The starting design was an antibody Fv set against a STAS domain-containing protein from Snodgrassella. Nothing was measured in a binding experiment: every structure and outcome here came from a prediction model.

Target sequence: MQTTVQGKTLMIHDKVTMSTVVENDYKQFSDCIRSGEIEKVDVSGVTEADSACVALLVAAKRLAHRQKFMLHIAGVPAGLITLMALYGVEESLQ

Starting design: VH: EVQLVESGAEVKKPGSSVKVSCMASGGAIEKHAYSWVRQAPGQGLEWMGGILLILDAENYAQKFQGRVTITADASTSTVYMELSSLRSEDTAVYYCARLRATVKDSHRLHLKEVWGQGTTVTVSS VL: QSALTQPASLSGSPGQSITISCSGSSSDVSGFKFVSWYQQHPGKAPKLIIYDVSKRESGVSDRLSGSKSGTTASLTISGLQAEDEADYYCSSDALGFPMVFGGGTKLTVL

This is the structural model for those sequences.
């Protein structure tokens, strides 16, 4: 999983799967969201995804909710929208 | 080349319980959706329930609510289905099925589904 | 709440096209957005052949196609062959699971 930060936007790139999201990636992602400095997660650069990507985004929304700030998921590719709908989490990630 | 290997056939008395296992040869059961589906002799397919661990998702068909429990052990790559308070109408073949959903090239959804061989459970008085 | 209705049996001759219907009794079956089709030969486990209404699983012949209009899904098999003789089930999928199966259709190739 490749991530970059541009202003208040966390950009996610490349493959976001169970094989490409390692424990340290999840920790860094969570810490970045927990800092409260990120307002948007942009996933327009995600080329491959499975349930790990969906879980990561659900975790981010839950973390923001617990810390009482708004987090927007942006740039969702059409295939990932379909995957979110398949798992019944599309509304949760709005 | 993932295979799902179910436990062997069972003969049970009414009122007892059965626990069927489903072992995945590929590991990483957390990222897959697992379903249990049964088929009584000469009858159609009936979904009993399913689990997707990475999303903390467990769902059971209303017909089986309170009688069925689906669990998983990631260390052994095994999913279990336990059905309690058995009746003669629970005589069926019990299948586990695994779904993998992957998005490729930002837009192509690919599903792959693998089924176990089935476990025959006979409930006789 | 509504069961999926399929014809109990259909038959066709080699080389013909046949269509198996799968109808919900109510449009408020919220899971009918994702429809799958399964093939089951005697004594074997079911096999996923079509998912997300019209997409074939890998290795499935392009003679098999799926479609949906309103609350009715259809599986069409063109160029009917002896190996197509099987039971066929539709499902309405929700939350990553085939939560509701149709009653099944026994296809005979004469």
């Amino acid at each position: 999983m490749q991530t970059t930060v541009q202003g208040k936007t966390l950009m996610i790139h490349d493959k976001v799967t169970m094989s490409t999201v390692v424990e340290n990636d999840y920790k860094q992602f969570s810490d970045c969201i927990r800092s409260g400095e990120i307002e948007k997660v942009d996933v327009s650069g995600v080329t491959e995804a499975d349930s790990a990507c969906v879980a990561l985004l659900v975790a981010a929304k839950r973390l923001a909710h617990r810390q009482k700030f708004m987090l927007h998921i942006a740039g969702v590719p059409a295939g990932l929208i379909t995957l979110m709908a398949l798992y019944g989490v599309e509304e949760s990630l709005q | 080349e993932v295979q799902l290997v179910e436990s062997g056939a069972e003969v049970k008395k009414p009122g007892s319980s059965v626990k069927v296992s489903c072992m995945a040869s590929g590991g990483a059961i957390e990222k897959h959706a697992y379903s249990w589906v049964r088929q009584a002799p000469g009858q159609g397919l009936e979904w009993m329930g399913g689990i997707l661990l990475i999303l903390d998702a467990e769902n059971y068909a209303q017909k089986f609510q309170g009688r069925v429990t689906i669990t998983a052990d990631a260390s052994t790559s095994t999913v279990y289905m336990e059905l309690s308070s058995l009746r003669s109408e629970d005589t069926a073949v019990y299948y586990c099925a695994r779904l993998r959903a992957t998005v490729k090239d930002s837009h192509r959804l690919h599903l792959k589904e693998v089924w176990g061989q089935g476990t025959t459970v006979t409930v006789s008085s | 709440q509504s069961a999926l209705t399929q014809p109990a049996s259909l038959s066709g001759s080699p080389g013909q096209s046949i269509t198996i219907s799968c109808s919900g009794s109510s449009s408020d079956v919220s899971g009918f957005k994702f429809v799958s089709w399964y093939q089951q030969h005697p004594g074997k486990a079911p096999k996923l052949i079509i998912y997300d209404v019209s997409k074939r699983e890998s290795g499935v012949s392009d003679r098999l196609s799926g479609s949906k209009s309103g609350t009715t899904a259809s599986l069409t098999i063109s160029g009917l062959q002896a190996e197509d003789e099987a039971d066929y089930y539709c499902s309405s999928d929700a939350l990553g699971f085939p939560m509701v199966f149709g009653g099944g259709t026994k296809l005979t190739v004469l």

Numbering runs sequentially along each chain. In CDR-H3, VH Val103, Asp105 and Ser106 made backbone hydrogen bonds with target Ala49, Thr47 and Gly79, while VH Arg100 formed a salt bridge with target Asp50. VH Leu52, Ile54 and Leu55 covered the target's helical surface around Ala55 and Tyr87. VL Phe34 lay against target Thr82, Ala85 and Leu86.

## Variant 1: VH 104 and 106

With histidine in place of VH Lys104 and tyrosine in place of VH Ser106, the binder was predicted to bind far worse than the start. Lys104 had rested against target Glu48, and Ser106 had hydrogen-bonded to the backbone of target Val46, Thr47 and Gly79. No reliable pose emerged, and the mutations' effects could not be separated.

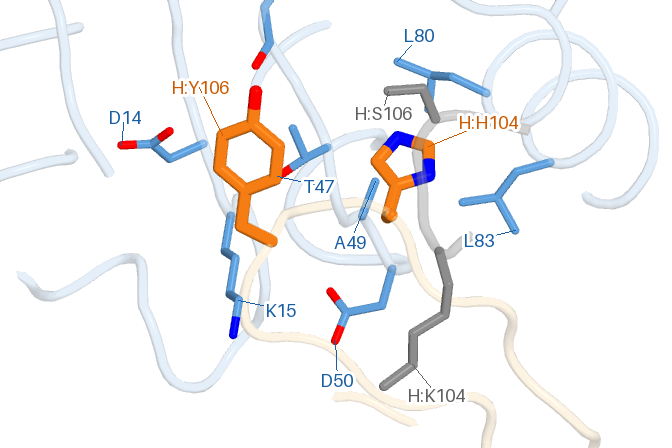
VH His104 and Tyr106 overlaid on the earlier pose near target Thr47, Ala49 and Asp50, with old side chains gray, new ones orange and target residues blue. Dashes in these pictures mark polar contacts in a single prediction; the discussion ignores those that don't recur across predictions.

## Variant 2: VH 102 and 105

Against the starting design, asparagine in place of VH Thr102 and valine in place of VH Asp105 were predicted to make a much poorer binder. Thr102 had packed against target Glu48, and Asp105 had paired backbones with target Thr47. The variant could not be placed confidently. Valine retains those backbone groups, so a change in loop shape is one possible explanation.

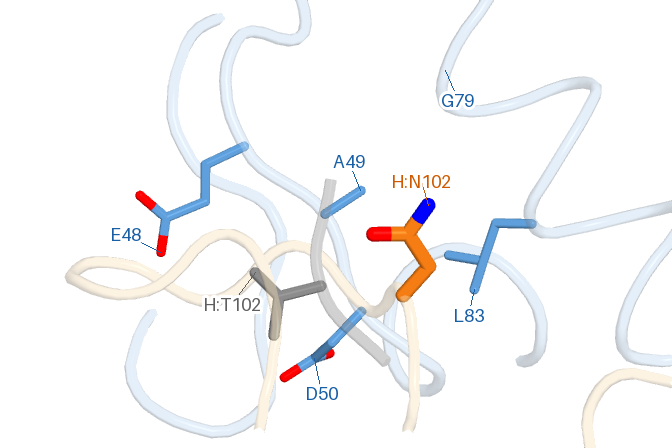
VH Asn102 overlaid on the earlier pose near target Glu48, Ala49 and Asp50.

## Variant 3: VH 110

The binder bearing glutamate in place of VH His110 was predicted to engage the target more tightly than the start. Neither residue made steady contact with the target, so any benefit was presumably indirect, perhaps through CDR-H3 conformation. This became the best design so far, and later variants carried Glu110.

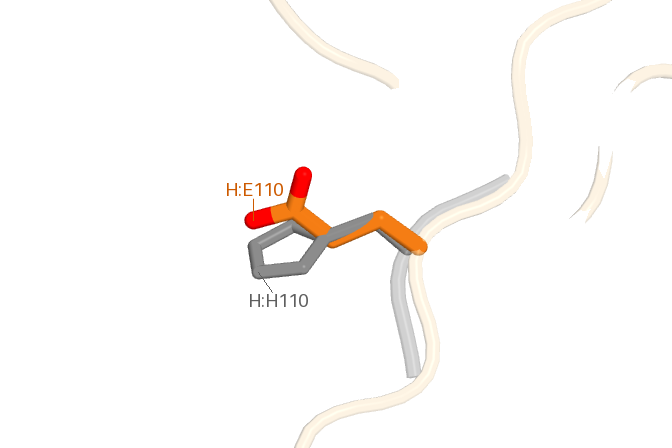
Glutamate in place of VH His110, with no target residue close enough to draw.

## Variant 4: VH 101

With leucine in place of VH Ala101, predicted affinity fell far below that of the best design so far. Alanine had only brushed its neighbors, including target Leu83, Leu86 and Tyr87. Leucine packed against both target leucines, but VL Phe34 lost target Ala85. Its branched shape may have fitted poorly despite the hydrophobic match.

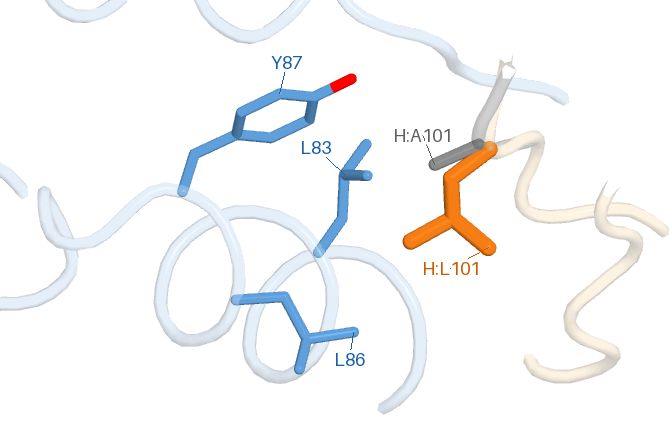
VH Leu101 beside target Leu83, Leu86 and Tyr87.

## Variant 5: VH 111

Given methionine in place of VH Leu111, the binder was expected to bind about as well as the best design so far. Flexible methionine settled against target Leu86, which leucine had only grazed. The closer contact brought no clear advantage, and Leu111 stayed.

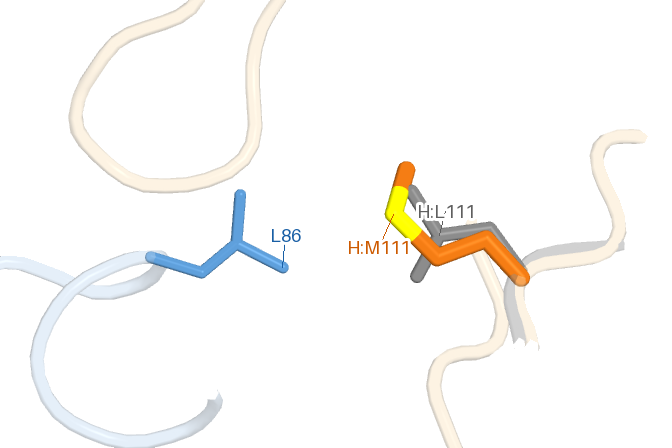
VH Met111 beside target Leu86.

## Variant 6: VH 109 and 111

Against the best design so far, proline in place of VH Leu109 and asparagine in place of VH Leu111 were predicted to leave a far poorer binder. Leu109 had packed against target Leu83, and Leu111 had skimmed target Leu86. No dependable pose was found. Proline restricts the backbone and asparagine is polar, so either could have disturbed this hydrophobic region.

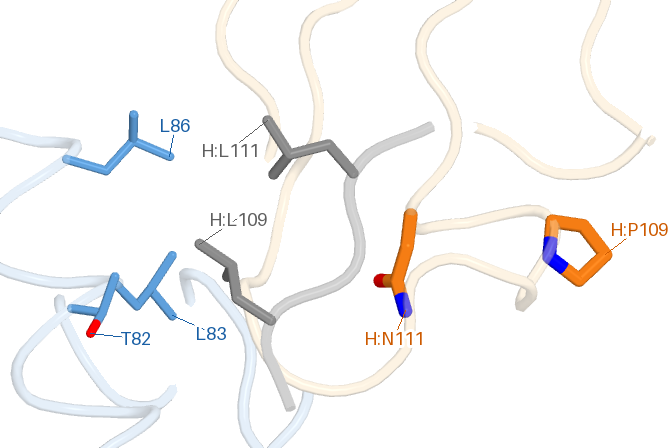
VH Pro109 and Asn111 overlaid on the earlier pose near target Thr82, Leu83 and Leu86.

## Variant 7: VH 106

The binder bearing only tyrosine in place of VH Ser106 as a new mutation was predicted to engage far less tightly than the best design so far. Tyrosine kept the backbone bond to target Thr47 and leaned on that residue, but lost the bonds to target Val46 and Gly79. The pose shifted, and VL Gly96 lost its backbone bond to target Leu86. The ring was probably too bulky here, which may also help explain variant 1.

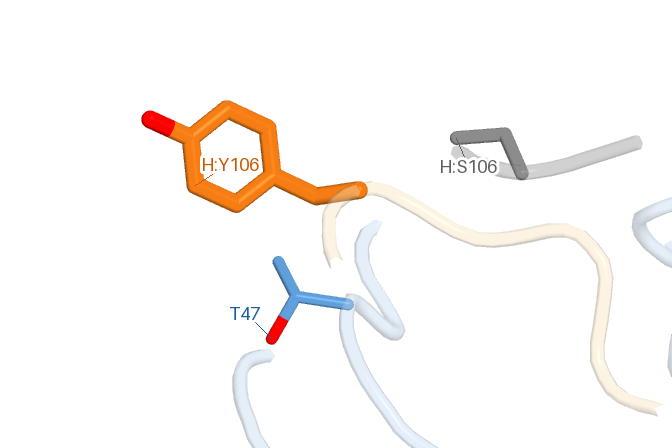
VH Tyr106 beside target Thr47, with the old binder overlaid on the new pose.

## Variant 8: VH 52 and 54

With isoleucine in place of VH Leu52 and proline in place of VH Ile54, computed affinity dropped below that of the best design so far. Position 52 still met target Tyr87. Ile54 had covered target Ser51, Ala52 and Ala55, whereas the shorter proline hardly reached Ser51 and Ala55. That thinner packing is a plausible cause, though neither mutation was tested alone.

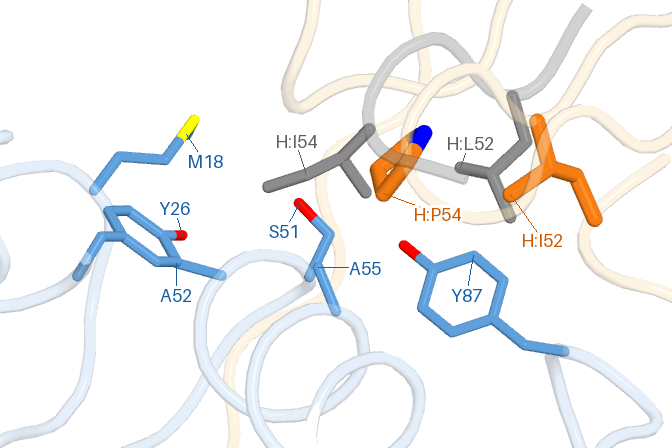
VH Ile52 and Pro54 near target Ser51, Ala52, Ala55 and Tyr87.

## Variant 9: VL 52

Given proline in place of VL Asp52, the binder was expected to bind worse than the best design so far. A faint contact with target Thr82 disappeared. VH Leu55 gained a backbone hydrogen bond to target Arg62, but VH Ile54 lost target Ser51 and VL Leu95 lost its backbone bond to target Leu86. These scattered changes suggest that proline's effect spread beyond CDR-L2.

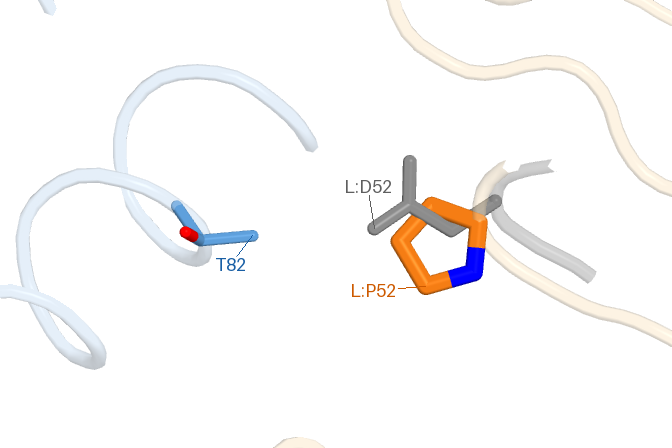
VL Pro52 near target Thr82.

## Variant 10: VH 31 and 109

Against the best design so far, valine in place of VH Lys31 and glutamate in place of VH Leu109 were predicted to make a much poorer binder. The Lys31 backbone had bonded to target Ser51, and Leu109 had rested on target Leu83. The new pose was too uncertain to interpret. A charge beside Leu83 could be costly, but valine may also have contributed.

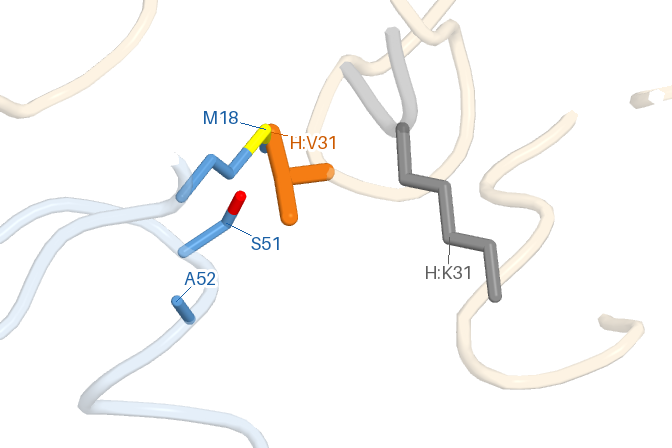
VH Val31 overlaid on the earlier pose near target Met18, Ser51 and Ala52.

## Variant 11: VL 34

The binder bearing valine in place of VL Phe34 was predicted to engage less tightly than the best design so far. The ring had spanned target Thr82, Ala85 and Leu86, while valine made no steady contact. Hydrophobicity apparently was not enough without reach.

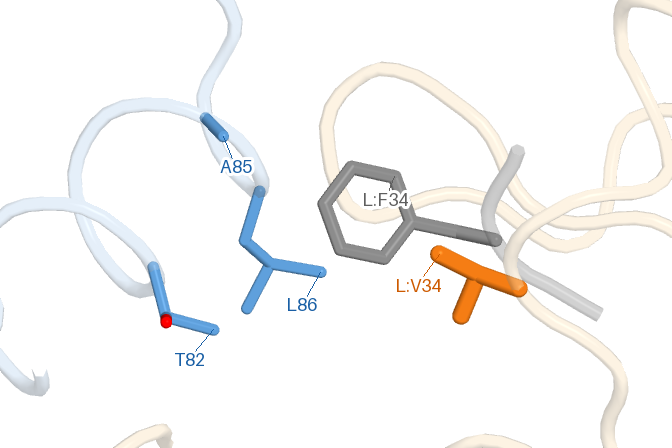
VL Val34 near target Thr82, Ala85 and Leu86.

## Variant 12: VH 55

With tyrosine in place of VH Leu55, predicted affinity sank far below that of the best design so far. In that design, leucine had packed against target Ala55 and Val58. Tyrosine kept Val58 but traded Ala55 for Val89, suggesting that the longer, flatter side chain sat less well against the helix.

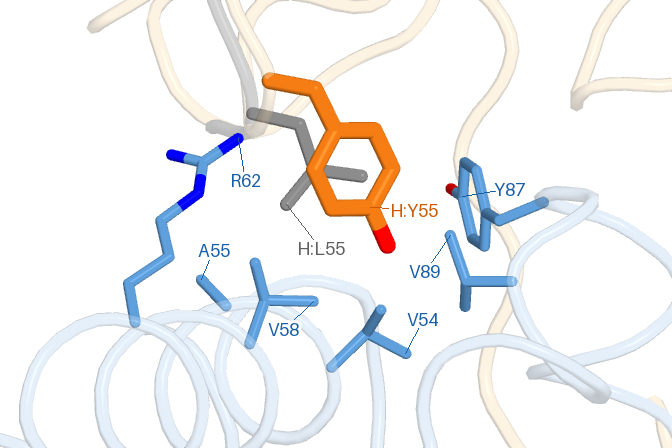
VH Tyr55 near target Ala55, Val58 and Val89.

## Variant 13: VH 52

Given methionine in place of VH Leu52, the binder was expected to bind far worse than the best design so far. Both side chains packed against target Tyr87, so the contacts did not explain the drop. Leucine's particular shape may matter here.

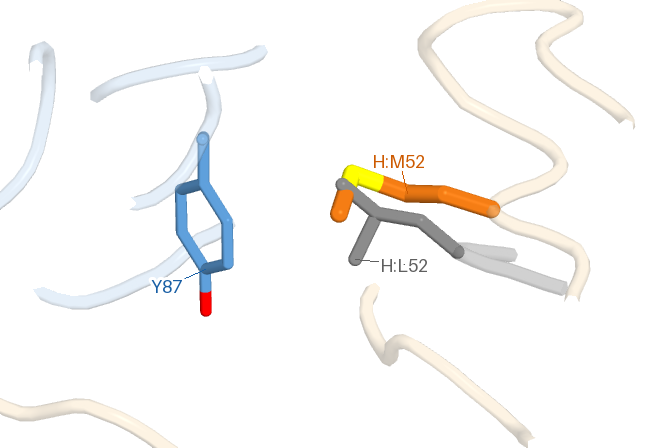
VH Met52 beside target Tyr87.

## Variant 14: VL 34

Against the best design so far, asparagine in place of VL Phe34 was predicted to leave a poorer binder. It merely grazed target Thr82, giving up the ring's packing on target Ala85 and Leu86. VL Leu95 and Gly96 lost their backbone bonds to Leu86, and VH Ile54 lost target Ser51, although VH Ala33 picked up target Tyr87. Like valine, asparagine was probably too short.

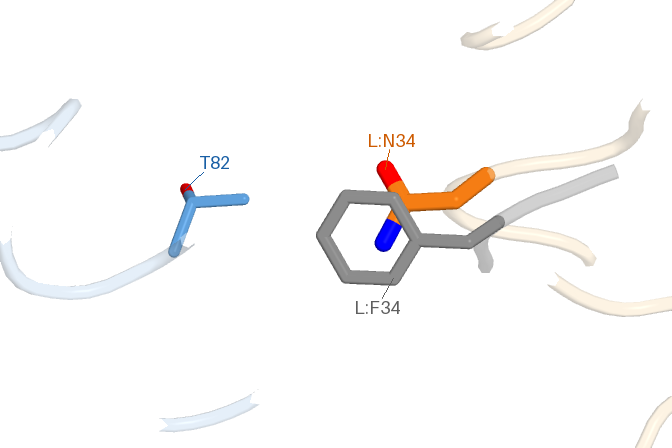
VL Asn34 near target Thr82, with the old binder overlaid on the new pose.

## Variant 15: VH 52 and VL 95

The binder bearing tyrosine in place of VH Leu52 and methionine in place of VL Leu95 was predicted to engage far less tightly than the best design so far. Met95 preserved the backbone bond to target Leu86. Tyr52 kept target Tyr87 and reached target Ser51, which VH Ile54 lost. VH Leu55 also gained a backbone bond to target Arg62, and VH Arg100 met target Met18. The contacts offered no clear explanation, though variant 13 makes position 52 a suspect.

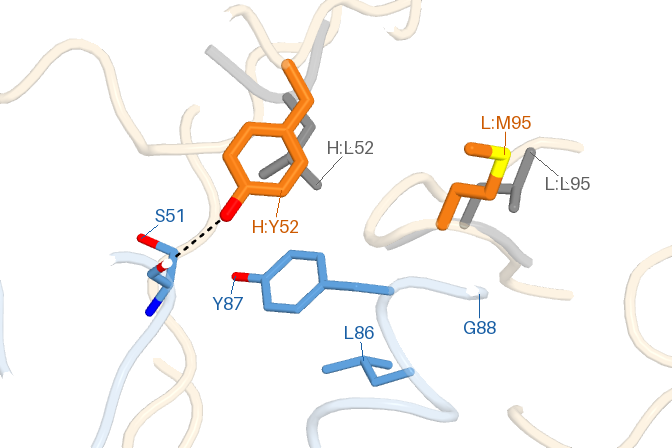
VH Tyr52 and VL Met95 near target Ser51, Leu86 and Tyr87.

## Variant 16: VH 32 and 101

With tyrosine in place of VH His32 and phenylalanine in place of VH Ala101, predicted affinity rose above that of the best design so far. Tyr32 packed against target Met18, which histidine had only brushed. Phe101 turned alanine's glancing contacts into packing on target Leu83, Leu86 and Tyr87. VH Asp56 gained a salt bridge with target Arg62 and VH Arg100 reached Met18, while VH Ile54 lost target Ser51.

Leucine at VH 101 had not engaged Tyr87, so an aromatic ring may suit this patch better. Neither mutation can take the credit alone, and both were kept.

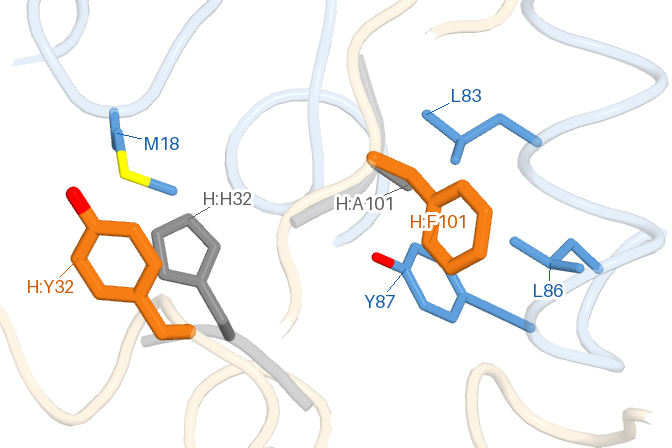
VH Tyr32 and Phe101 beside target Met18, Leu83, Leu86 and Tyr87.

## The best design and what the target wants

Variant 16 was the best overall, carrying VH Tyr32, Phe101 and Glu110. It was predicted to bind far better than the start, with a confidently modelled interface.

Final design: VH: EVQLVESGAEVKKPGSSVKVSCMASGGAIEKYAYSWVRQAPGQGLEWMGGILLILDAENYAQKFQGRVTITADASTSTVYMELSSLRSEDTAVYYCARLRFTVKDSHRLELKEVWGQGTTVTVSS VL: QSALTQPASLSGSPGQSITISCSGSSSDVSGFKFVSWYQQHPGKAPKLIIYDVSKRESGVSDRLSGSKSGTTASLTISGLQAEDEADYYCSSDALGFPMVFGGGTKLTVL

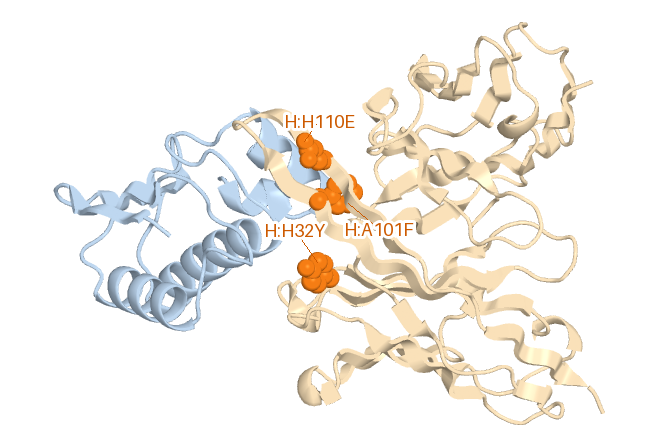
The final complex, with the target pale blue, the binder pale orange and the side chains changed from the start as orange spheres.

The predictions favored aromatic coverage of the target's hydrophobic surface: VL Phe34 on Ala85 and Leu86, and the pairing of VH Phe101 on Leu83, Leu86 and Tyr87 with VH Tyr32 on Met18. In CDR-H2, they favored the original aliphatic VH Leu52, Ile54 and Leu55 around target Ala55 and Tyr87.

The polar framework of the modelled interface came from CDR-H3 backbone bonds to target Thr47, Ala49 and Gly79, with a small serine at VH 106, and from VL Leu95 and Gly96 bonding to the target Leu86 backbone. VH Arg100 and Asp56 complemented target Asp50 and Arg62. Away from direct contact, glutamate was preferred to histidine at VH 110, while VH 111 accepted leucine or methionine.

The predictions argued against tyrosine at VH 55 or 106, leucine at VH 101, methionine at VH 52, short side chains at VL 34 and proline at VL 52. Replacing VH Leu109 also looked risky, although it was only tried alongside other mutations.